Designing a minibinder against structural protein P5

The binder covers a surface of bacterial structural protein P5 made mostly of loop, with exposed backbone, a proline and a tryptophan, beside a helical patch rich in lysine and arginine.

Target sequence: MIDRNNPPRGVRNNNPGNLRHGSPWEGLAAAQTDSAFCTFVRDEDGLRALAKVLLKYERDGLNTVRGILNKYAPDTENDTEGYIAHVAARIGVAPGAPISVKDNLEPLMRAIVDHENGRGWADHYAPATYAAAIRRAKGMA

The binder is a 64-residue helical protein that begins with an acidic loop.

Starting sequence: DDDDDIPTKEEEDIFYKVYKELEKQGFDLSKIISVLPEANKKYKKQGLIKYDFILKKAKKKLKQ

Structure prediction before any mutation:
């Protein structure tokens, strides 16, 4: 069970993907209080940025859980293989199997959110929030 | 557009060191973060992201 009275850093930042500073993301809050990770105005903004990263990786030729997470989290020390295994199992694919990132955005995002923030935190956000973030990331109305 | 130039892990580490140094010098964190994307873009054309160049450029913008 998640403890809504003690949300993790990524949830507090509206940045459940724990994206670091450097990109001029739409929806960045004017007040930045975390020197390592971005703070977004709304949770939808942070989820949109995560979706944009994953779509960019696919455009760059990364279409396996292994390839994506080796880029997304290269410095999770001994944890990168565990991260890969967790996400691949969560979405029901082999780590090296090609997937359509575009067509699997929400499950992939949910698996990343759970890994980054703790099991169950993906469900903190409403399905409609994921859908809106994904729609915006794809440039759709 | 805002995903045109996603930093590498190495670039992120450099940016973080720049943030911490400017914060230590007394600059406001929110303002530091606001000037970073422009500073990064200026040095990307030279094929290098380097601590000293990014720190100097960001500090100059912070004093404007």

All structures and effects on binding described here are computed predictions, and none has been measured in a laboratory. Each variant carries mutations in the binder and is compared with the working design, meaning the best one so far.

1. Binder Ser30, on helix 2, hydrogen-bonds to the backbone of target Gln32. Does Ser30Asn strengthen the binder's hold on the target? No, predicted binding gets weaker. The variant cannot be placed reliably, so its contacts are unknown. The longer amide may fit poorly where a small hydroxyl reaches the backbone.

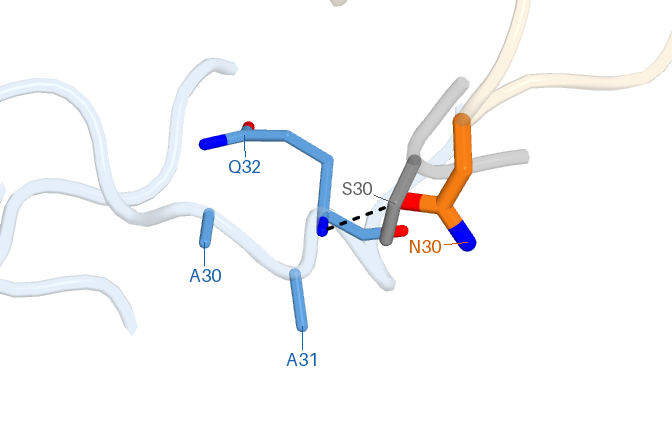
Ser30Asn beside target Ala30, Ala31 and Gln32, with the old side chain gray, the new one orange and target residues blue. These views use one predicted model apiece and draw its polar contacts as dashes; some don't hold up in repeat predictions, and the text doesn't count them.

2. On helix 1, binder Phe15 rests against target Gly22, and binder Tyr19 against target His21. Do Phe15Arg and Tyr19Phe together reduce the hold? Yes, the modelled hold is reduced. The arginine hydrogen-bonds to target Ser23, the new phenylalanine meets target His21 and Ser35, and contacts shift along the binder's acidic loop. This pair alone cannot show which mutation is responsible.

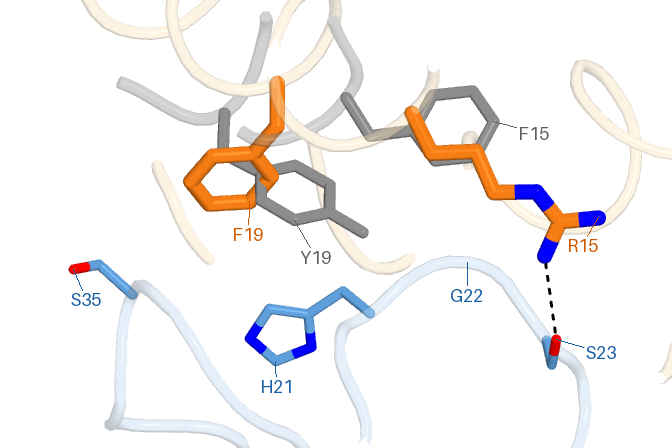
Phe15Arg and Tyr19Phe with target His21, Gly22, Ser23 and Ser35.

3. Binder Ser30 bonds to target Gln32, while binder Lys57, on helix 3, has no lasting target contact. Will the target be bound less tightly after Ser30Asn and Lys57Val? Yes, less tightly in the prediction. No dependable pose emerges, as with Ser30Asn alone, so the asparagine may be enough to explain the loss.

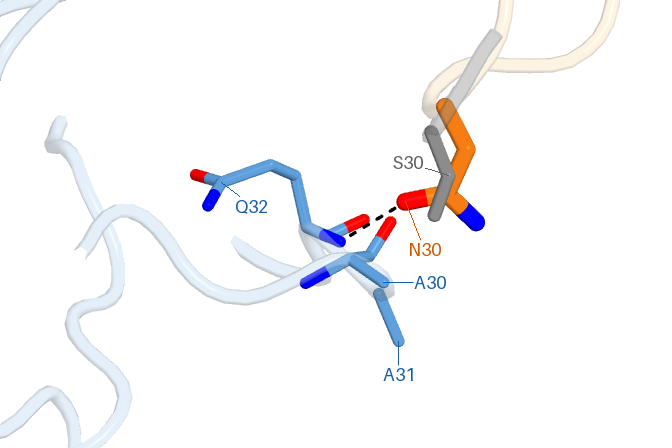
Ser30Asn near target Ala30, Ala31 and Gln32.

4. Binder Asp3 lies against target Trp25 and Lys52 and forms salt bridges with target Lys52 and Arg59. Does Asp3Pro strengthen binding? No, computed binding gets far weaker, and the binder's placement becomes uncertain. Proline removes the negative charge and restricts the backbone, either of which could unsettle the loop on this positive patch.

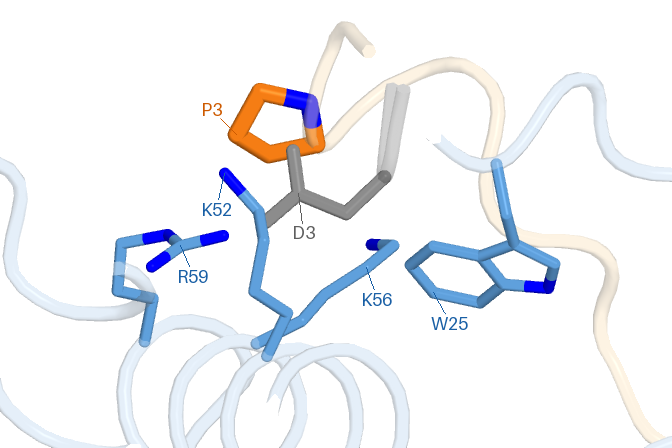
Asp3Pro with target Trp25, Lys52, Lys56 and Arg59.

5. Binder Asp2 touches target Pro24 and Trp25, bonds to the backbone of target Glu26, and forms salt bridges with target Arg48 and Lys52. Binder Ile33 sits on target His21 and Gln32. Do Asp2Lys and Ile33Leu loosen the hold? Yes, the predicted hold is reduced, with no trustworthy pose. Repulsion between positive charges is a plausible cause, though neither mutation is tested separately.

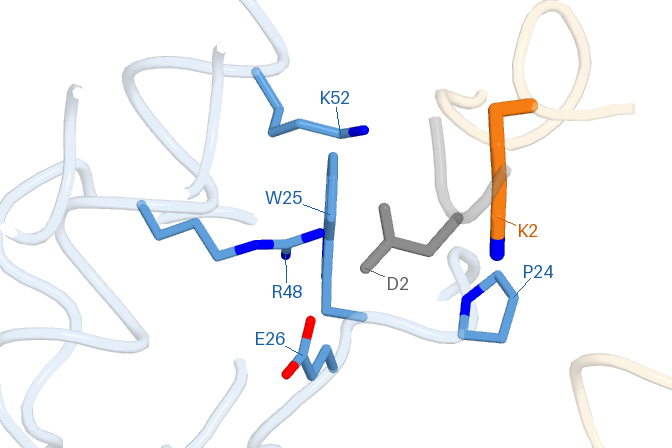
Asp2Lys, with the variant laid onto the earlier design's pose, near target Pro24, Trp25, Glu26, Arg48 and Lys52.

6. Binder Leu29, on helix 2, lies along target Gln32, Thr33 and Ser35. Will the target be bound less tightly after Leu29Val? Yes, looser binding is predicted. Valine is shorter and branches closer to the backbone, but the modelled complex is too uncertain for contacts to explain the result.

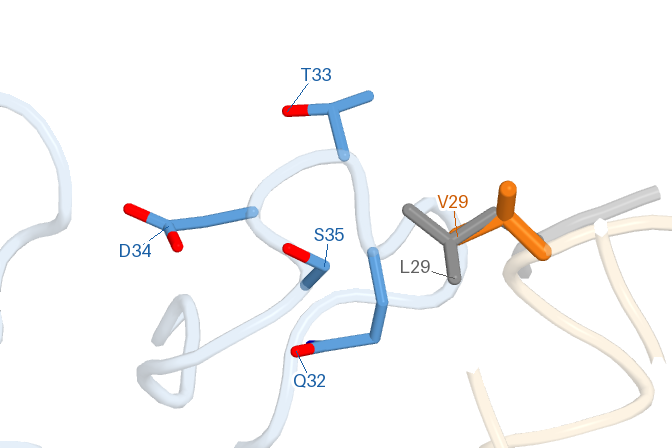
Leu29Val beside target Gln32, Thr33, Asp34 and Ser35.

7. Binder Phe15 covers target Gly22. Does Phe15Arg alone strengthen the hold? No, predicted binding stays roughly where it was, and the mutation is not kept. Arginine again hydrogen-bonds to target Ser23, perhaps making up for the lost ring, and the acidic loop shifts similarly. The loss in variant 2 therefore points to Tyr19Phe, at least alongside this arginine.

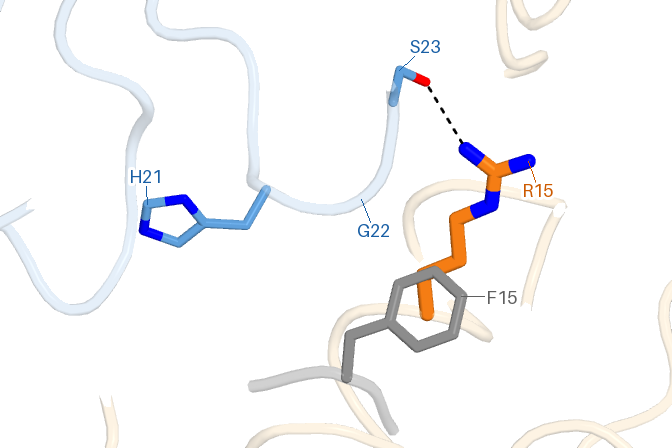
Phe15Arg with target His21, Gly22 and Ser23.

8. Does Phe15Ser, which replaces the same ring over target Gly22, reduce the hold? Yes, the expected hold is greatly reduced, and no reliable arrangement is found. Since arginine is tolerated and serine is not, the position probably needs a large side chain, whether to reach the target or to support the binder's fold.

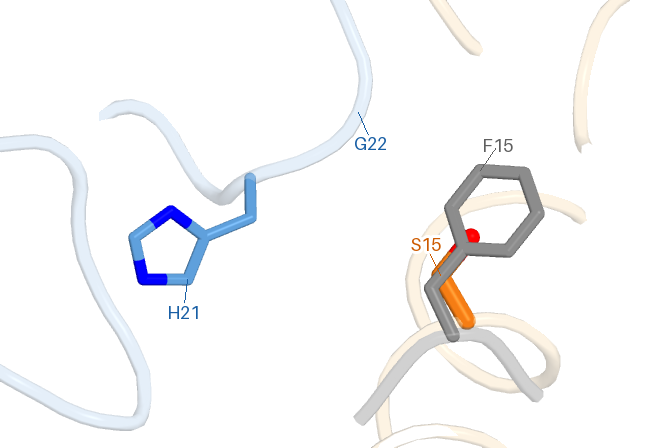
Phe15Ser next to target His21 and Gly22.

9. Binder Pro37, in helix 2, touches target Pro24. Will the target be bound less tightly after Pro37Ile? No, it is predicted to be bound far more tightly, and this becomes the working design. Isoleucine spreads across target Gly22, Ser23 and Pro24, while binder Asn40 now meets target Gly22 and hydrogen-bonds to its backbone. The branched hydrophobic side chain likely fits this loop well, and removing proline may also steady the helix.

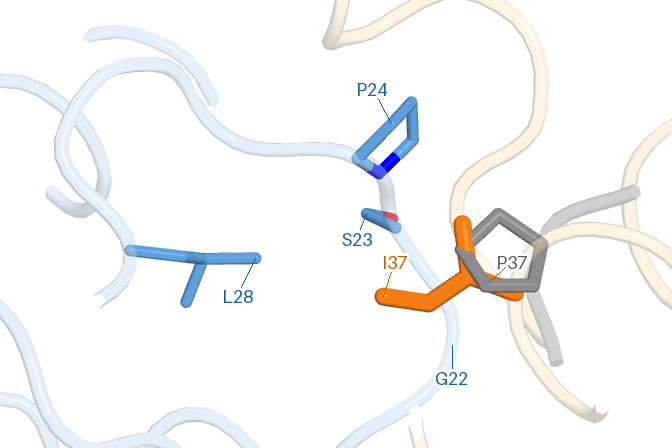
Pro37Ile with target Gly22, Ser23, Pro24 and Leu28.

10. Binder Ser34, also in helix 2, makes no consistent contact with the target. Does Ser34Phe strengthen the hold? Yes, it strengthens predicted binding and joins the working design. The ring settles against target Leu28, Ala30 and Gln32. Covering this partly nonpolar surface seems to outweigh losing a salt bridge from binder Asp13 to target Arg20 and the contact of binder Leu29 with target Gln32.

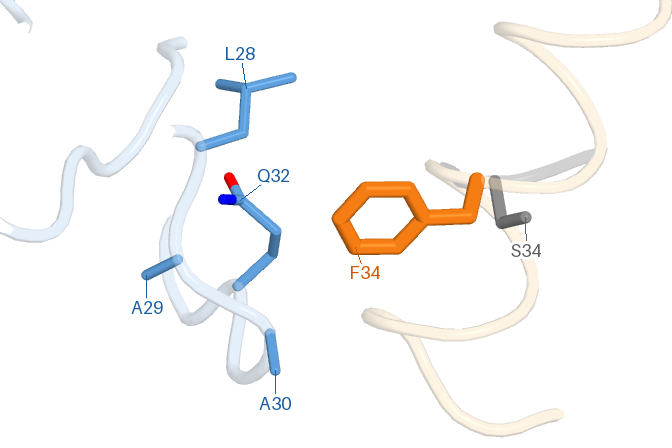
Ser34Phe with target Leu28, Ala29, Ala30 and Gln32.

11. Binder Tyr16 leans on target Ala36, and binder Asn40 bonds to the backbone of target Gly22. Do Tyr16Leu and Asn40Thr reduce the hold? Yes, the computed hold is reduced. Threonine keeps the backbone bond and binder Phe15 regains contact with target Gly22, but leucine only grazes target Ser35 and Ala36. Losing the ring may be the cost, although the two effects are not separated.

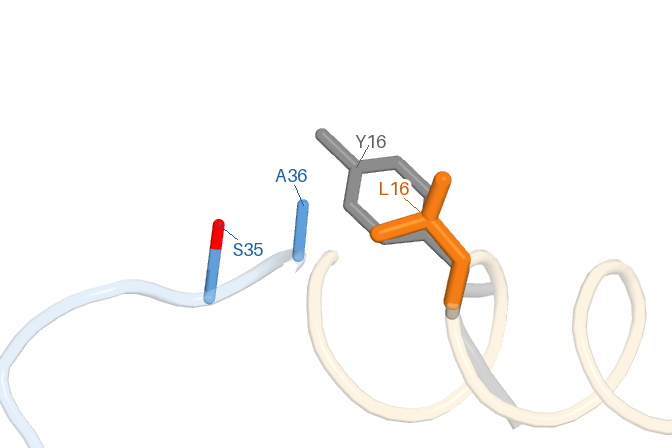
Tyr16Leu beside target Ser35 and Ala36.

12. Binder Ile37 covers target Gly22, Ser23 and Pro24. Will the target be bound less tightly after Ile37Arg? Yes, far less tightly in the model. Arginine contacts target Ser23, Pro24 and Leu28, while binder Phe34 loses target Leu28 and Ala30, and binder Asn40 no longer nestles against target Gly22. The long, charged side chain appears to disturb its neighbors' packing.

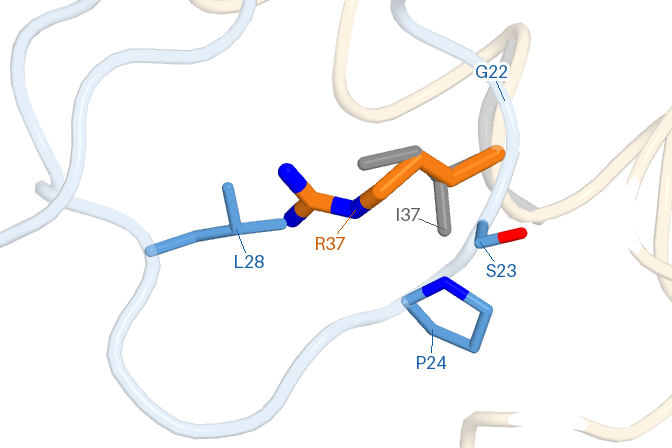
Ile37Arg with target Gly22, Ser23, Pro24 and Leu28.

13. Binder Asp3 touches target Trp25 and pairs with target Lys52 and Arg59. Does Asp3Glu strengthen the hold? No, predicted binding gets weaker. Glutamate keeps these contacts and reaches target Lys56, which binder Ile6 stops touching. Charge alone seems insufficient here, and aspartate's shorter reach may seat the loop better.

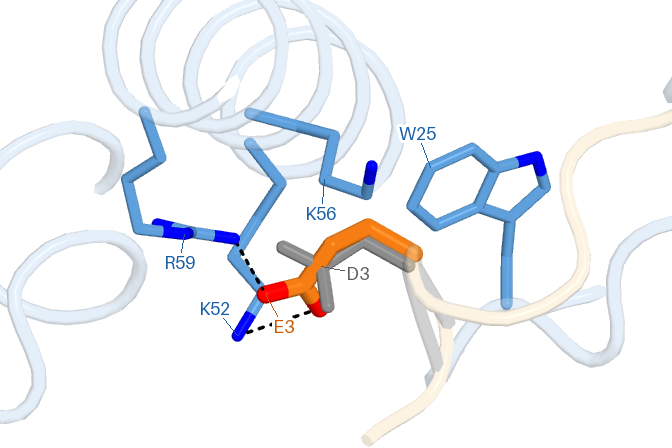
Asp3Glu with target Trp25, Lys52, Lys56 and Arg59.

14. Binder Asp5 just brushes target Ser23, and binder Tyr19 rests on target His21. Do Asp5Asn and Tyr19Ile reduce the hold? No, the modelled hold becomes far firmer, and both enter the working design. Asparagine remains at the margin, isoleucine meets target His21 and Ser35, and binder Glu12 and Asp13 gain salt bridges to target Arg20, with the glutamate adding a backbone hydrogen bond. The smaller isoleucine may let helix 1 settle closer, but removing the aspartate's charge could also contribute.

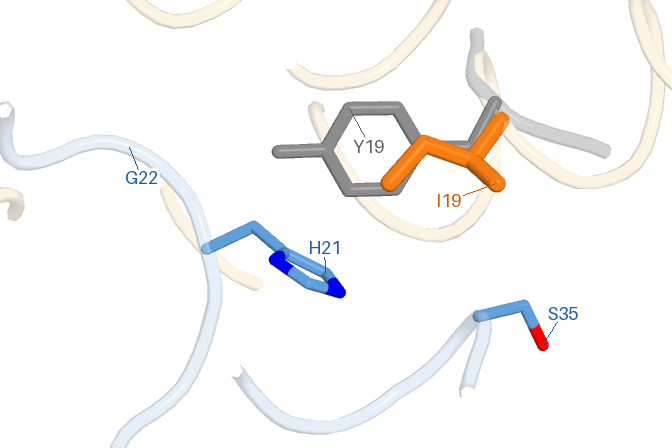
Tyr19Ile with target His21, Gly22 and Ser35.

15. Binder Asp1, at the tip of the chain, scarcely reaches target Lys52. Will the target be bound less tightly after Asp1Lys? No, about equally tightly by prediction, so the working design stands. The lysine makes equally faint contact, which probably explains why reversing the charge matters so little.

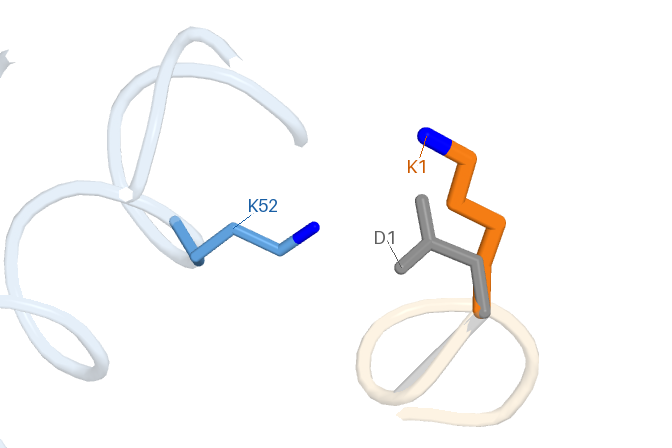
Asp1Lys near target Lys52.

16. Binder Leu29 now lies against target Thr33, Asp34 and Ser35. Does Leu29Ser strengthen the hold? No, computed binding stays roughly level. Serine only skims target Gln32, and binder Ser30 loses a bond to the backbone of target Ala30. A new hydrogen bond from binder Glu23 to target Ser35 may compensate.

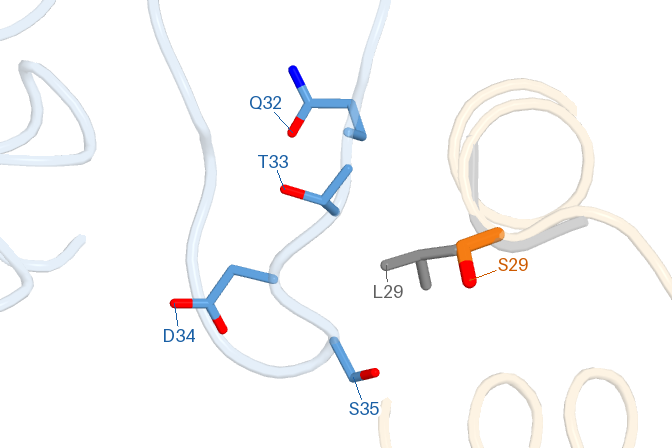
Leu29Ser beside target Gln32, Thr33, Asp34 and Ser35.

17. Does Leu29Thr, replacing the same leucine over target Thr33, Asp34 and Ser35, reduce the hold? No, the predicted hold is essentially unaffected, and leucine stays. Threonine touches target Thr33, binder Ser30 trades its bond to target Ala30 for closer contact with target Gln32, and binder Phe34 leaves target Leu28. Threonine is shaped like valine, so the earlier loss with Leu29Val may reflect an interface that then had less support elsewhere.

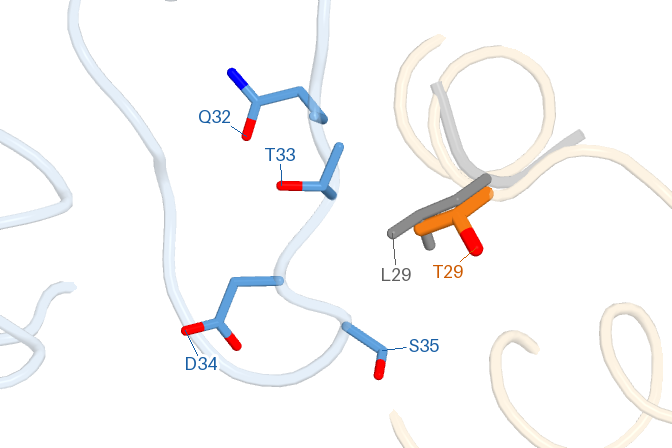
Leu29Thr beside target Gln32, Thr33, Asp34 and Ser35.

18. Binder Tyr16 covers target Ser35 and Ala36, and binder Ser30 bonds to the backbone of target Ala30 and Gln32. Will the target be bound less tightly after Tyr16His and Ser30Thr? No, about equally tightly in the model, and neither is kept. Histidine retains the ring contacts and bonds to the backbone of target Ser35. Threonine keeps the bond to target Gln32, though both it and binder Phe34 lose their interactions with target Ala30. Preserving a ring and a small hydroxyl may suffice, or opposing effects may cancel.

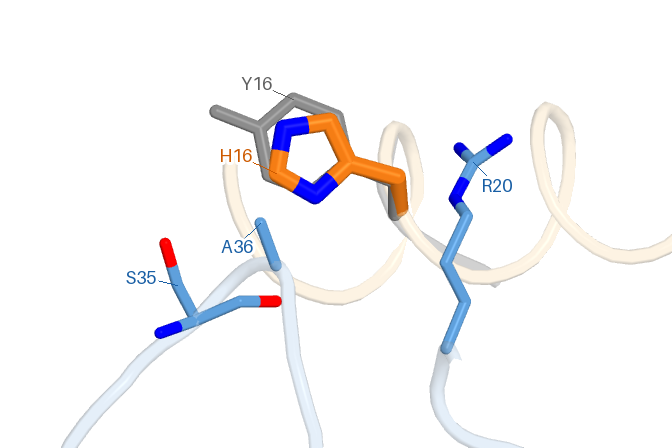
Tyr16His with target Arg20, Ser35 and Ala36.

The best design overall is variant 14, carrying Asp5Asn, Tyr19Ile, Ser34Phe and Pro37Ile. It is predicted to bind far better than the starting design, and its interface is modelled with confidence.

Final sequence: DDDDNIPTKEEEDIFYKVIKELEKQGFDLSKIIFVLIEANKKYKKQGLIKYDFILKKAKKKLKQ

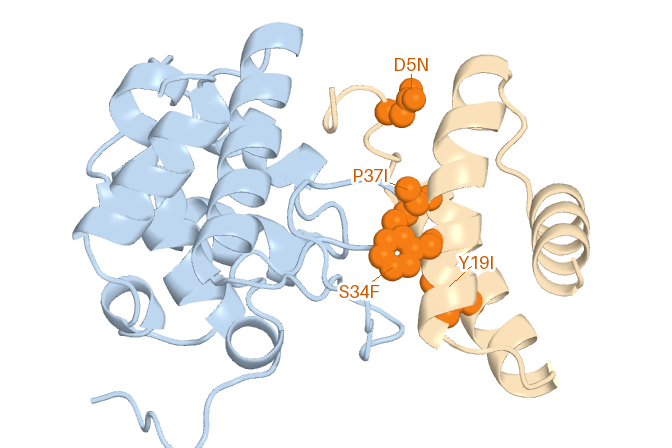
The whole final complex, with the target pale blue, the binder pale orange and side chains that differ from the start as orange spheres.

Against the target's positive patch, the predictions favor binder aspartates at positions 2 and 3, with binder Ile6 resting on target Trp25, Val53 and Lys56. Over the target's long loop, they favor a hydrophobic face of binder Ile33, Phe34 and Ile37, flanked by backbone hydrogen bonds from a small hydroxyl at position 30 and a polar side chain at 40. On binder helix 1, they favor a large residue at 15, probably a ring at 16, isoleucine at 19 (tested only with Asp5Asn), and acids at 12 and 13 facing target Arg20.

Binder position 1 tolerates charge reversal, and position 29 accepts small polar residues in the final interface, although valine there weakens the starting design's predicted binding. The predictions argue against proline or glutamate at binder position 3, serine at 15, asparagine at 30 and arginine at 37, and less certainly against lysine at 2, leucine at 16 and phenylalanine at 19.